Designing a minibinder against glutaredoxin 4

The site on bacterial glutaredoxin 4 poses a mixed chemical problem. Hydrophobic side chains on helices and strands lie beside acidic groups and a stretch of backbone available for hydrogen bonding. A binder has to cover the greasy surface without stripping water from polar groups it cannot satisfy.

Target sequence: MSTTIEKIQRQIAENPILLYMKGSPKLPSCGFSAQAVQALAACGERFAYVDILQNPDIRAELPKYANWPTFPQLWVDGELVGGL

Starting binder: MIEEELRARDGRRVRVRVDARLVRDERGRPVVEGAIERADDESSPRLKFRFLADPERSRRQRRLLAYAFARLLGGADAPLLARLLDRVLREALR

Predicted starting complex, target first:
């Protein structure tokens, strides 16, 4: 198991709502990431995030691990629940 | 396949098409997996989703999906979209 995969597994296990996104919630780098942030804020849920532009190892490995090729990715209670 | 007319928060009509199936994930758990898109807009993104096929365990998942997708589906009303996902779950479990 790669160190990157272990990091991903820890992140999804430790964070009930986790958004992998391009940029950060205050400065999203793409419209889809911005819309995901706005949607989470509208439902009043606190969430963690990972900026995959600053984490190239995760950007490379997460699509294969999740069998899901795109960002953003919304993970809830350890499960990938949505994306584009 | 379900085709439904929803309302946007501003009152506009938004037609959506949803296709979903009950499958098992890699751990053998039953999940609903599918996609939703605008039926009235050819440029609409096709949004993919999955959630546990247990009404109580996936309630949070379905609510968050509805809010995340509503803005991408023409501003559809998120509570109405959540009710559509509830129906999708019920139909998948029949």
């Amino acid at each position: 198991m790669s160190t990157t995969i272990e990091k991903i597994q820890r992140q999804i296990a430790e964070n009930p709502i986790l958004l992998y996104m391009k940029g950060s919630p205050k400065l999203p780098s793409c419209g889809f990431s911005a819309q995901a942030v706005q949607a989470l804020a509208a439902c009043g849920e606190r969430f963690a995030y990972v900026d995959i532009l600053q984490n190239p190892d995760i950007r490379a490995e997460l699509p294969k691990y999740a069998n899901w090729p795109t960002f953003p990715q919304l993970w809830v209670d350890g499960e990938l629940v949505g994306g584009l | 396949m379900i085709e439904e007319e929803l309302r946007a928060r501003d009152g506009r009509r938004v037609r959506v098409r949803v296709d979903a199936r009950l499958v098992r994930d890699e751990r053998g758990r039953p999940v609903v997996e599918g996609a939703i898109e605008r039926a009235d807009d050819e440029s609409s993104p096709r949004l993919k989703f999955r959630f546990l096929a247990d009404p109580e365990r996936s309630r949070r998942q379905r609510r968050l999906l509805a809010y995340a997708f509503a803005r991408l589906l023409g501003g559809a009303d998120a509570p109405l979209l959540a009710r559509l996902l509830d129906r999708v779950l019920r139909e998948a479990l029949r």

Structures and outcomes alike are computed, so every verdict on binding is a prediction from a modelled interface rather than a measurement. The 94-residue binder meets the target mainly through a helix and a strand. All mutations are in the binder, and each variant is compared with the template, the best design so far.

1. Does A68E improve binding, or is it a liability? Neither; it is predicted to be neutral, and the template stays. A68, on the binder's helix, only grazes target A39. Glutamate reaches toward target A36, A39, L74, G82 and G83 but touches them lightly, and none offers its charge a partner.

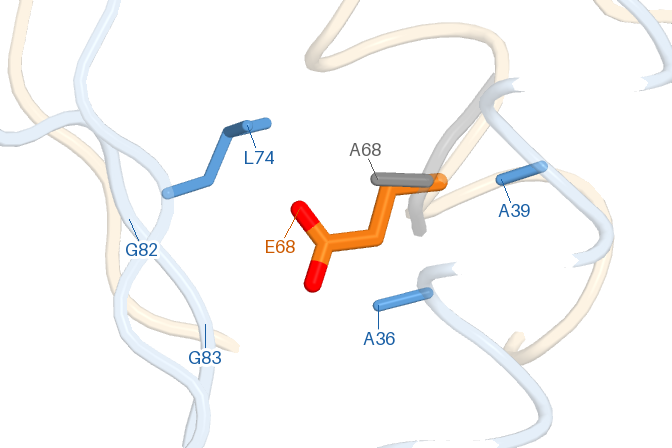
A68E beside target A36, A39, L74, G82 and G83, with the old side chain gray, the new one orange and target residues blue, as in all close-ups. Here and below, any dashes link polar atoms that lie close in one sampled model; the text counts only contacts that most of the models share.

2. Any binding penalty from R60G with F69Y? Yes, a penalty is predicted. In the template's helix, R60 rests against target I17 and forms salt bridges with target E45 and D77, while F69 just brushes target G83. Glycine cannot make those bridges and tends to destabilize helices, but the variant has no reliable pose, so the cause is uncertain.

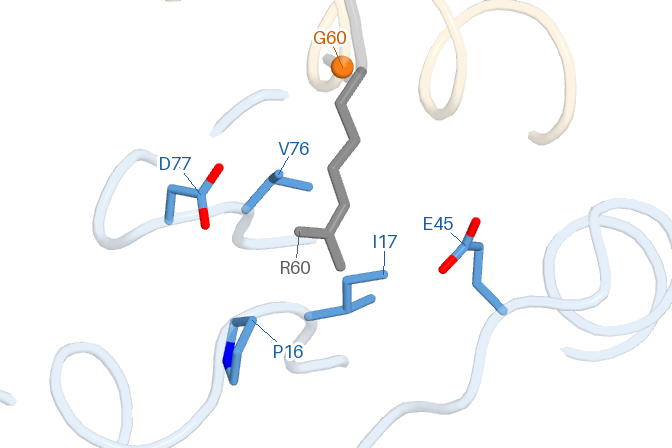
R60G with target I17, E45, V76 and D77.

3. Would you expect R60Y, L64I and L72S to loosen the binder's hold? Yes, the predicted hold is far looser. Besides removing R60's charge, the variant alters two helix leucines: L64, which lies against target I17, E45 and V76, and L72, which meets target F32 and Q35. Isoleucine changes the shape of one and serine gives up the other's hydrophobic bulk. Without a dependable pose, the blame cannot be divided.

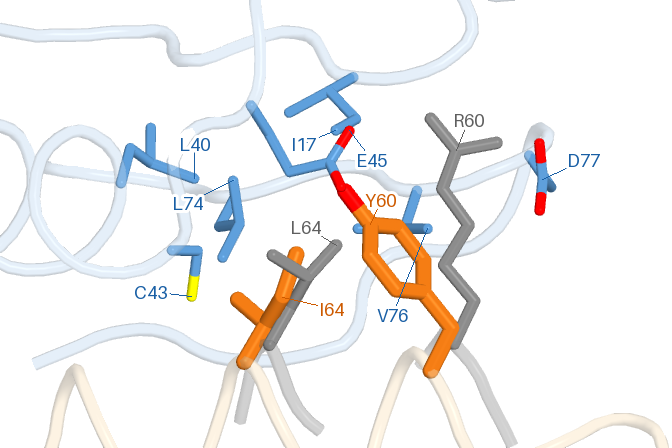
L64I and R60Y with target I17, E45, V76 and D77.

4. Can you tell whether R60Y with Y67I affects binding? It seems to: predicted binding weakens greatly. Tyrosine at 60 again offers target E45 and D77 no positive charge, and isoleucine removes the ring that binder Y67 lays over target A42 and C43. Either could matter, and the model cannot place this variant with confidence.

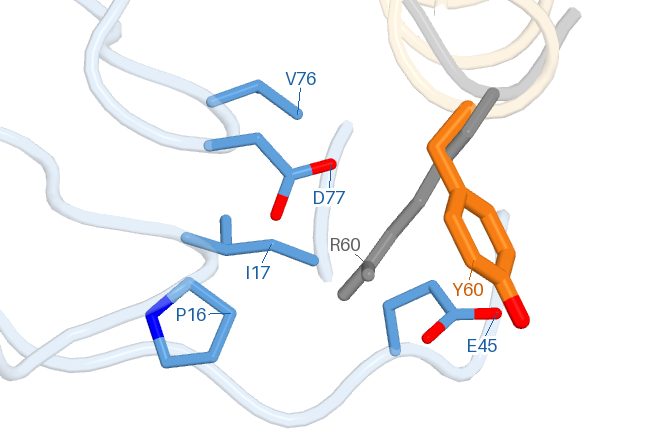
R60Y with target I17, E45, V76 and D77.

5. Do E33I, L47R and K48F improve binding, or are they a liability? Neither; together they are predicted to be neutral and are not kept. Binder position 33 makes no lasting contact either way. On the binder's strand, R47 retains leucine's contact with target L84 and adds F32. F48 meets target W68 as lysine did, but the backbone hydrogen bond to target G83 disappears. Gains and losses may cancel.

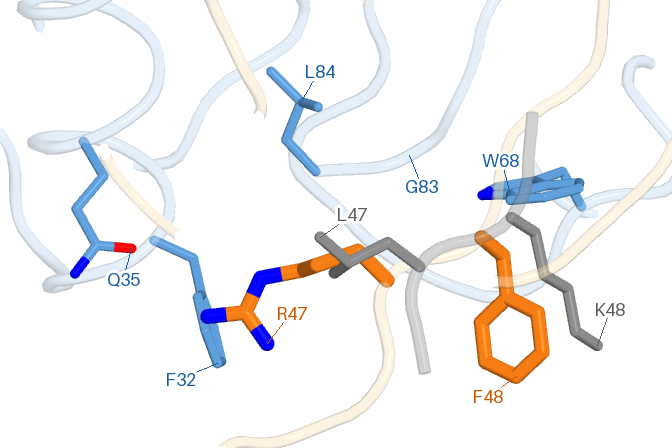
K48F and L47R with target F32, W68, G83 and L84.

6. Any binding penalty from A68L? None; the prediction is a bonus, and this variant becomes the template. Where alanine hardly reached target A39, leucine sits against both A36 and A39. It probably fills a nonpolar hollow that glutamate could not exploit. The gain comes even though binder K48 loses its backbone bond to target G83 and binder R60 its bridge to target E45.

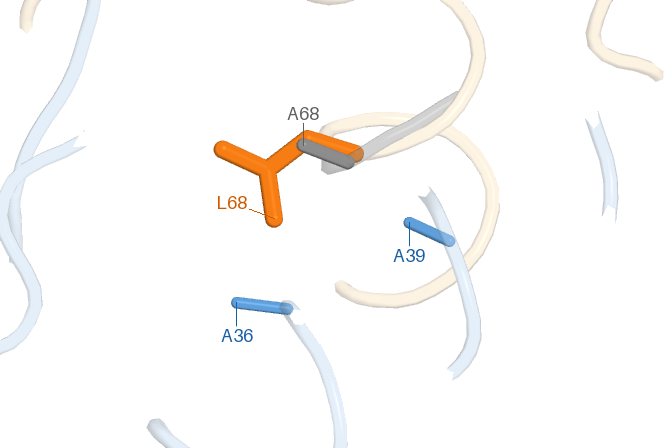
A68L with target A36 and A39.

7. Would you expect K48F alone to loosen the hold? No, the modelled hold is about the same, and the template stays. Phenylalanine replaces lysine against target W68, and the backbone bond to target G83 returns, while binder L52 loses touch with target E79. An aromatic ring is a reasonable neighbour for tryptophan, but brings no clear advantage here.

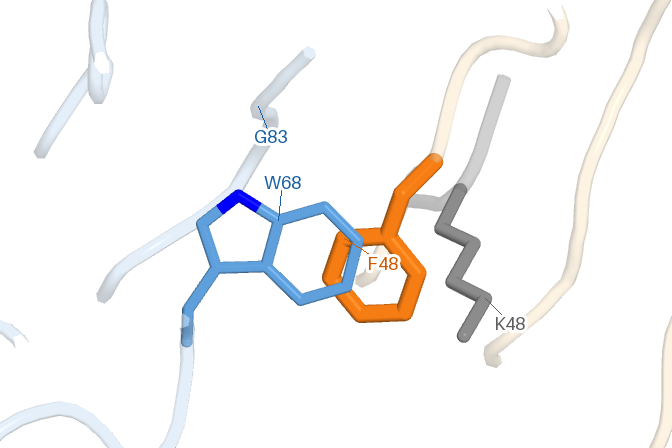
K48F with target W68 and G83.

8. Can you tell whether R60M affects binding? It seems to: predicted binding weakens. In this template R60 lies against target I17 and V76 and pairs with D77. Methionine gives all of that up and touches target E45 instead. This lone mutation suggests that arginine suits the spot by combining a long aliphatic stem with a charged tip.

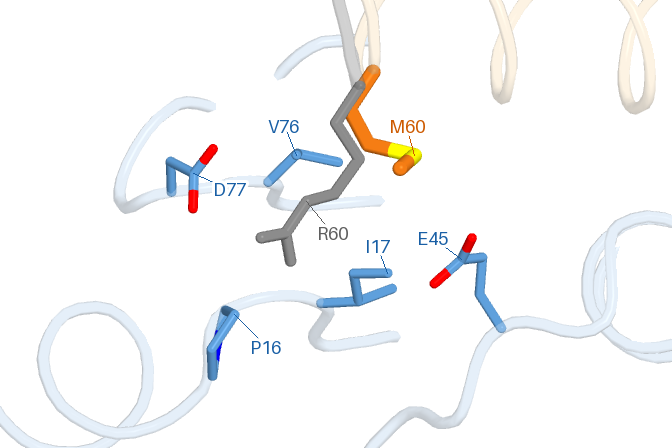
R60M with target I17, E45, V76 and D77.

9. Do R50Q and L65V improve binding, or are they a liability? They are a predicted liability. On the strand, Q50 preserves arginine's contact with target L80 and backbone pairing with V81, and adds a hydrogen bond to the L80 backbone. On the helix, the shorter V65 still reaches target V81. Binder L52 and Y67 lose contact with target E79 and A42 respectively, but the mutated residues' own contacts do not explain the decline.

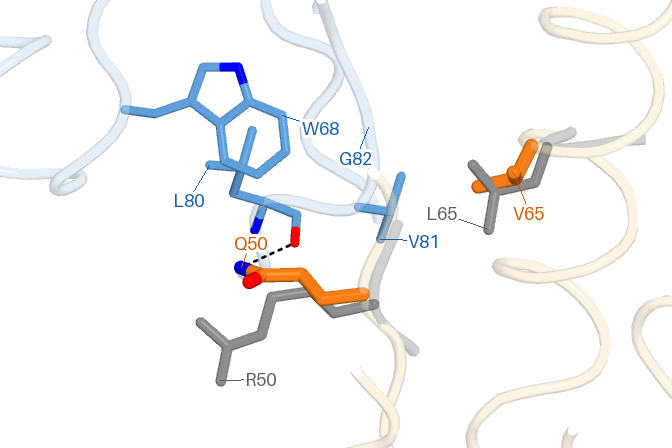
R50Q and L65V with target W68, L80, V81 and G82.

10. Any binding penalty from L65Y with L72F? Yes, a large one is predicted. Binder L65 sits against target V81, and binder L72 against target Q35 and L84. Rigid rings may be too bulky for one or both spaces, though no trustworthy pose is available to show it.

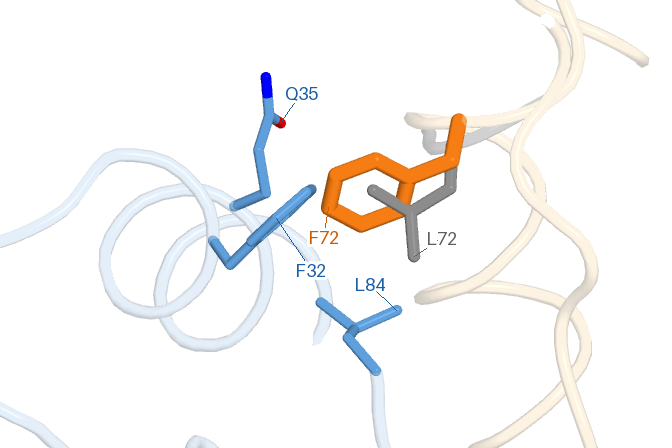
L72F, with the variant laid onto the template's pose, beside target F32, Q35 and L84.

11. Would you expect R29G with Q61L to loosen the hold? Yes, it loosens greatly in the prediction. R29, on another binder strand, forms a salt bridge with target E79. Helix residue Q61 touches target V76 and V81 and hydrogen-bonds to the V76 backbone. Neither replacement side chain can make these polar links, which may explain the result, although the variant's pose is unresolved.

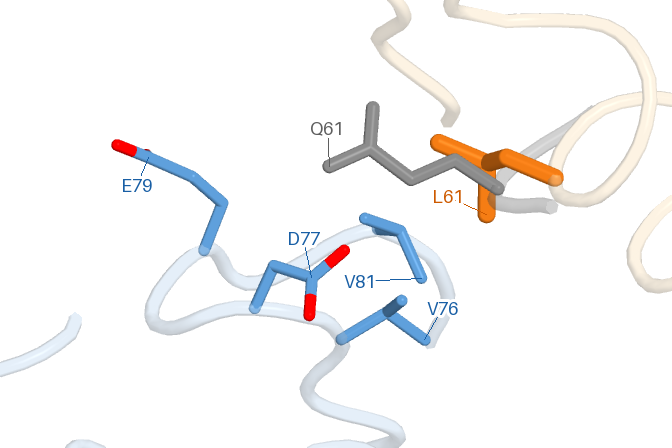
Q61L with target V76, D77, E79 and V81.

12. Can you tell whether K48E with R63L affects binding? It seems to: computed binding weakens. E48 still touches target W68. On the helix, R63 had a hydrogen bond to the target C43 backbone and a salt bridge with target E45, whereas leucine makes no steady contact. That is the visible loss, but the charge reversal at 48 may contribute too.

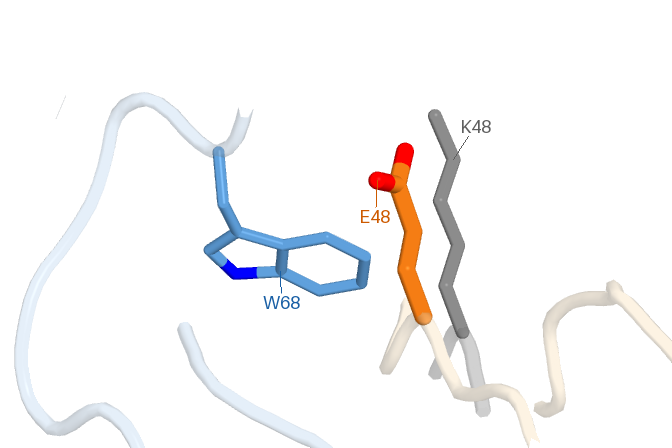
K48E with target W68.

13. Do K48F and R71Y improve binding, or are they a liability? They improve predicted binding greatly, and both enter the template. On the helix, R71 hydrogen-bonded to target Q35 and Q38 and touched Q38 and A39. Y71 spreads across target Q35, Q38, A39 and A42, with a backbone hydrogen bond to Q35. F48 extends beyond target W68 to L80 and G82, and bonds to the G83 backbone. Because K48F alone was neutral on the same template, the tyrosine probably drives the gain, perhaps in cooperation with F48. Its flat ring seems well suited to helix surface left open by small alanines.

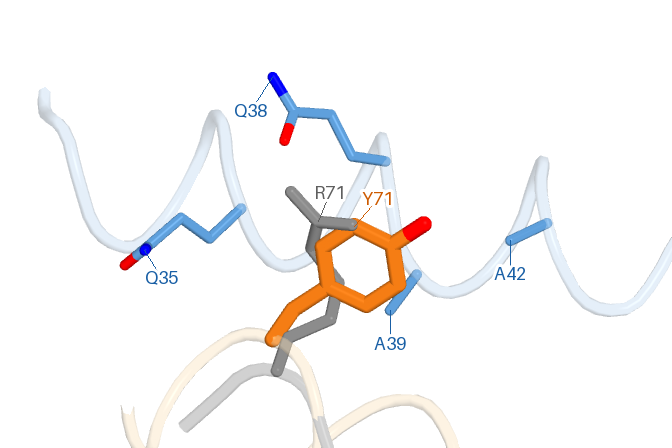
R71Y with target Q35, Q38, A39 and A42.

14. Any binding penalty from R60I with L64E? Yes, a heavy one is predicted. I60 loses arginine's bridges to target E45 and D77 and only skims target V76. E64 still meets target I17 and V76, but no longer E45. Placing a carboxylate against hydrophobic residues near an acid, while removing a nearby positive charge, is probably costly.

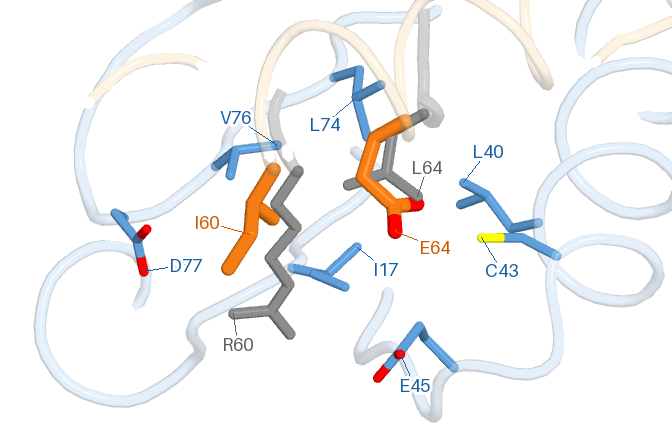
L64E and R60I with target I17, E45, V76 and D77.

15. Would you expect L47A, L64F and L72R to loosen the hold? Yes, the modelled hold is far weaker. A47 loses target L84, and R72 leaves target F32 and Q35 for L84. F64 adds target L40, C43 and L74 to leucine's contacts, yet binder P45 comes away from target F32, and binder F48 from target L80 and G82. Wider contact at one position may not repay disruption elsewhere.

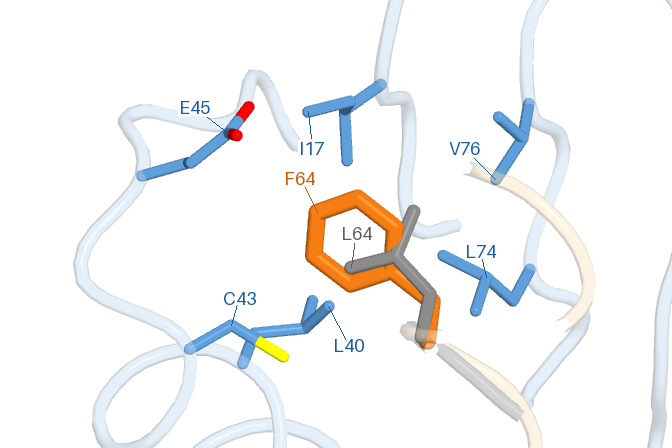
L64F with target I17, L40, C43, E45, L74 and V76.

16. Can you tell whether R46A, R63Y and A76V affect binding? They seem to: predicted binding improves, and all three join the template. Binder loop position 46 only grazes target L84 before and after, and loop position 76 has no stable contact. Y63 keeps arginine's contact with target C43 and the hydrogen bond to its backbone, but drops the bridge to target E45. That bridge appears dispensable, though the contacts do not reveal which mutation helps.

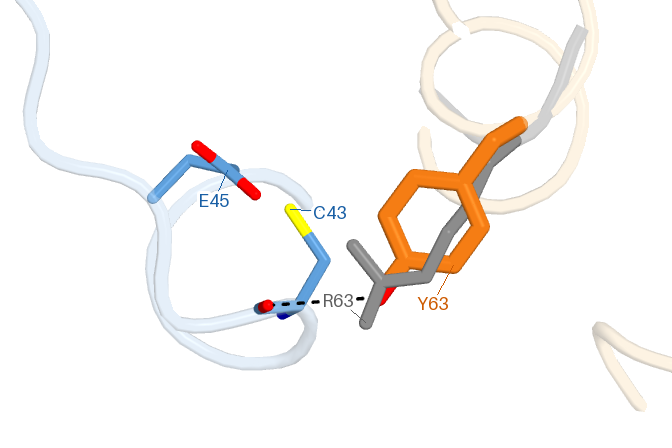
R63Y with target C43 and E45.

17. Do Y63R and L72Y improve binding, or are they a liability? They are a serious predicted liability. R63 restores the bridge to target E45. Y72 adds a hydrogen bond to the target F32 backbone and reaches Q35 and L84. However, binder Y71 loses target Q38 and A39, and binder P45 loses target F32. The ring at 72 may displace its neighbours, although the reversal at 63 could share responsibility.

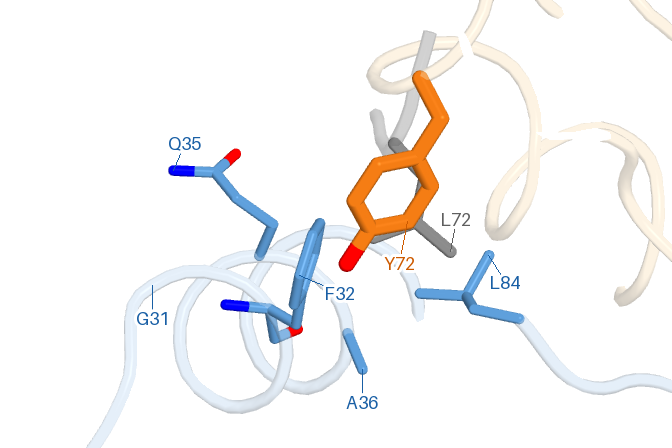
L72Y with target F32, Q35, A36 and L84.

18. Any binding penalty from L72M? None is predicted, and no bonus either, so leucine stays. Methionine keeps the contact with target F32 and also reaches target P72 and L84. A flexible nonpolar chain seems to fit here, though its extra reach earns nothing.

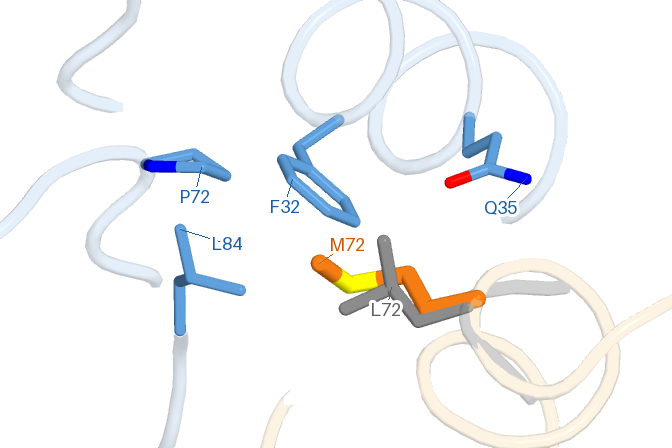
L72M with target F32, Q35, P72 and L84.

19. Would you expect P45V with F48L to loosen the hold? Yes, the predicted loosening is large. Binder P45, in a loop, rests on target F32 and L84, whereas valine merely brushes L84. L48 keeps target W68 and the G83 backbone bond, but exchanges L80 and G82 for L84. Losing proline's rigidity, phenylalanine's broad face, or both may be responsible.

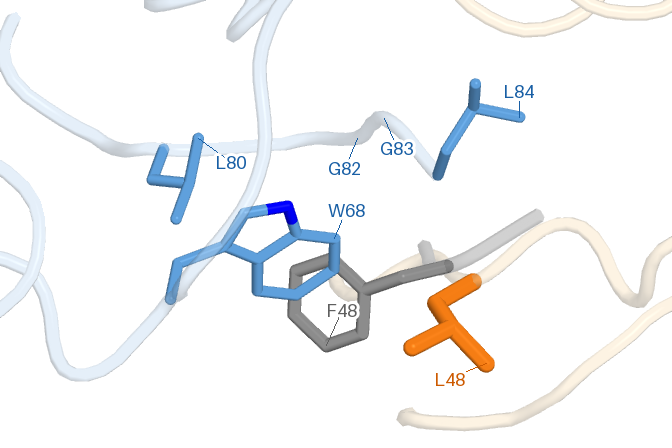
F48L with target W68, L80, G82, G83 and L84.

The best design is variant 16, which carries R46A, K48F, R63Y, A68L, R71Y and A76V. It is predicted to bind far better than the starting binder, and its interface is modelled with confidence.

Final binder: MIEEELRARDGRRVRVRVDARLVRDERGRPVVEGAIERADDESSPALFFRFLADPERSRRQRYLLAYLFAYLLGGVDAPLLARLLDRVLREALR

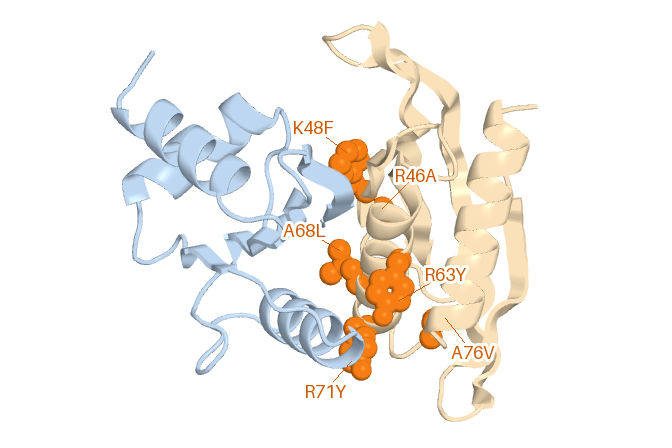
The final complex, with the target pale blue, the binder pale orange and side chains that differ from the start as orange spheres.

For this target, the predictions favor a binder helix with leucine at 68 against target A36 and L74, and tyrosine at 71 across target Q35, Q38, A39 and A42. The best design supports these with tyrosines at 63 and 67 near target C43, leucine at 64 against target I17 and V76, and Q61 and L65 against target V81. Position 72 suits leucine or methionine beside target F32. Next to the helix, a binder strand pairs its backbone with target V81 and G83, with F48 covering target W68, L80 and G82, while binder P45 and L47 meet target L84.

At the rim, binder R27 and R29 pair with target E79. The predictions also favor keeping R60, since every variant replacing it fared worse, although it is not among the final model's contacts. They argue against an acid at 64, rings at 64, 65 or 72, and stripping the polar groups from 29, 61 and 63, with the caution that these changes were only tested alongside other mutations.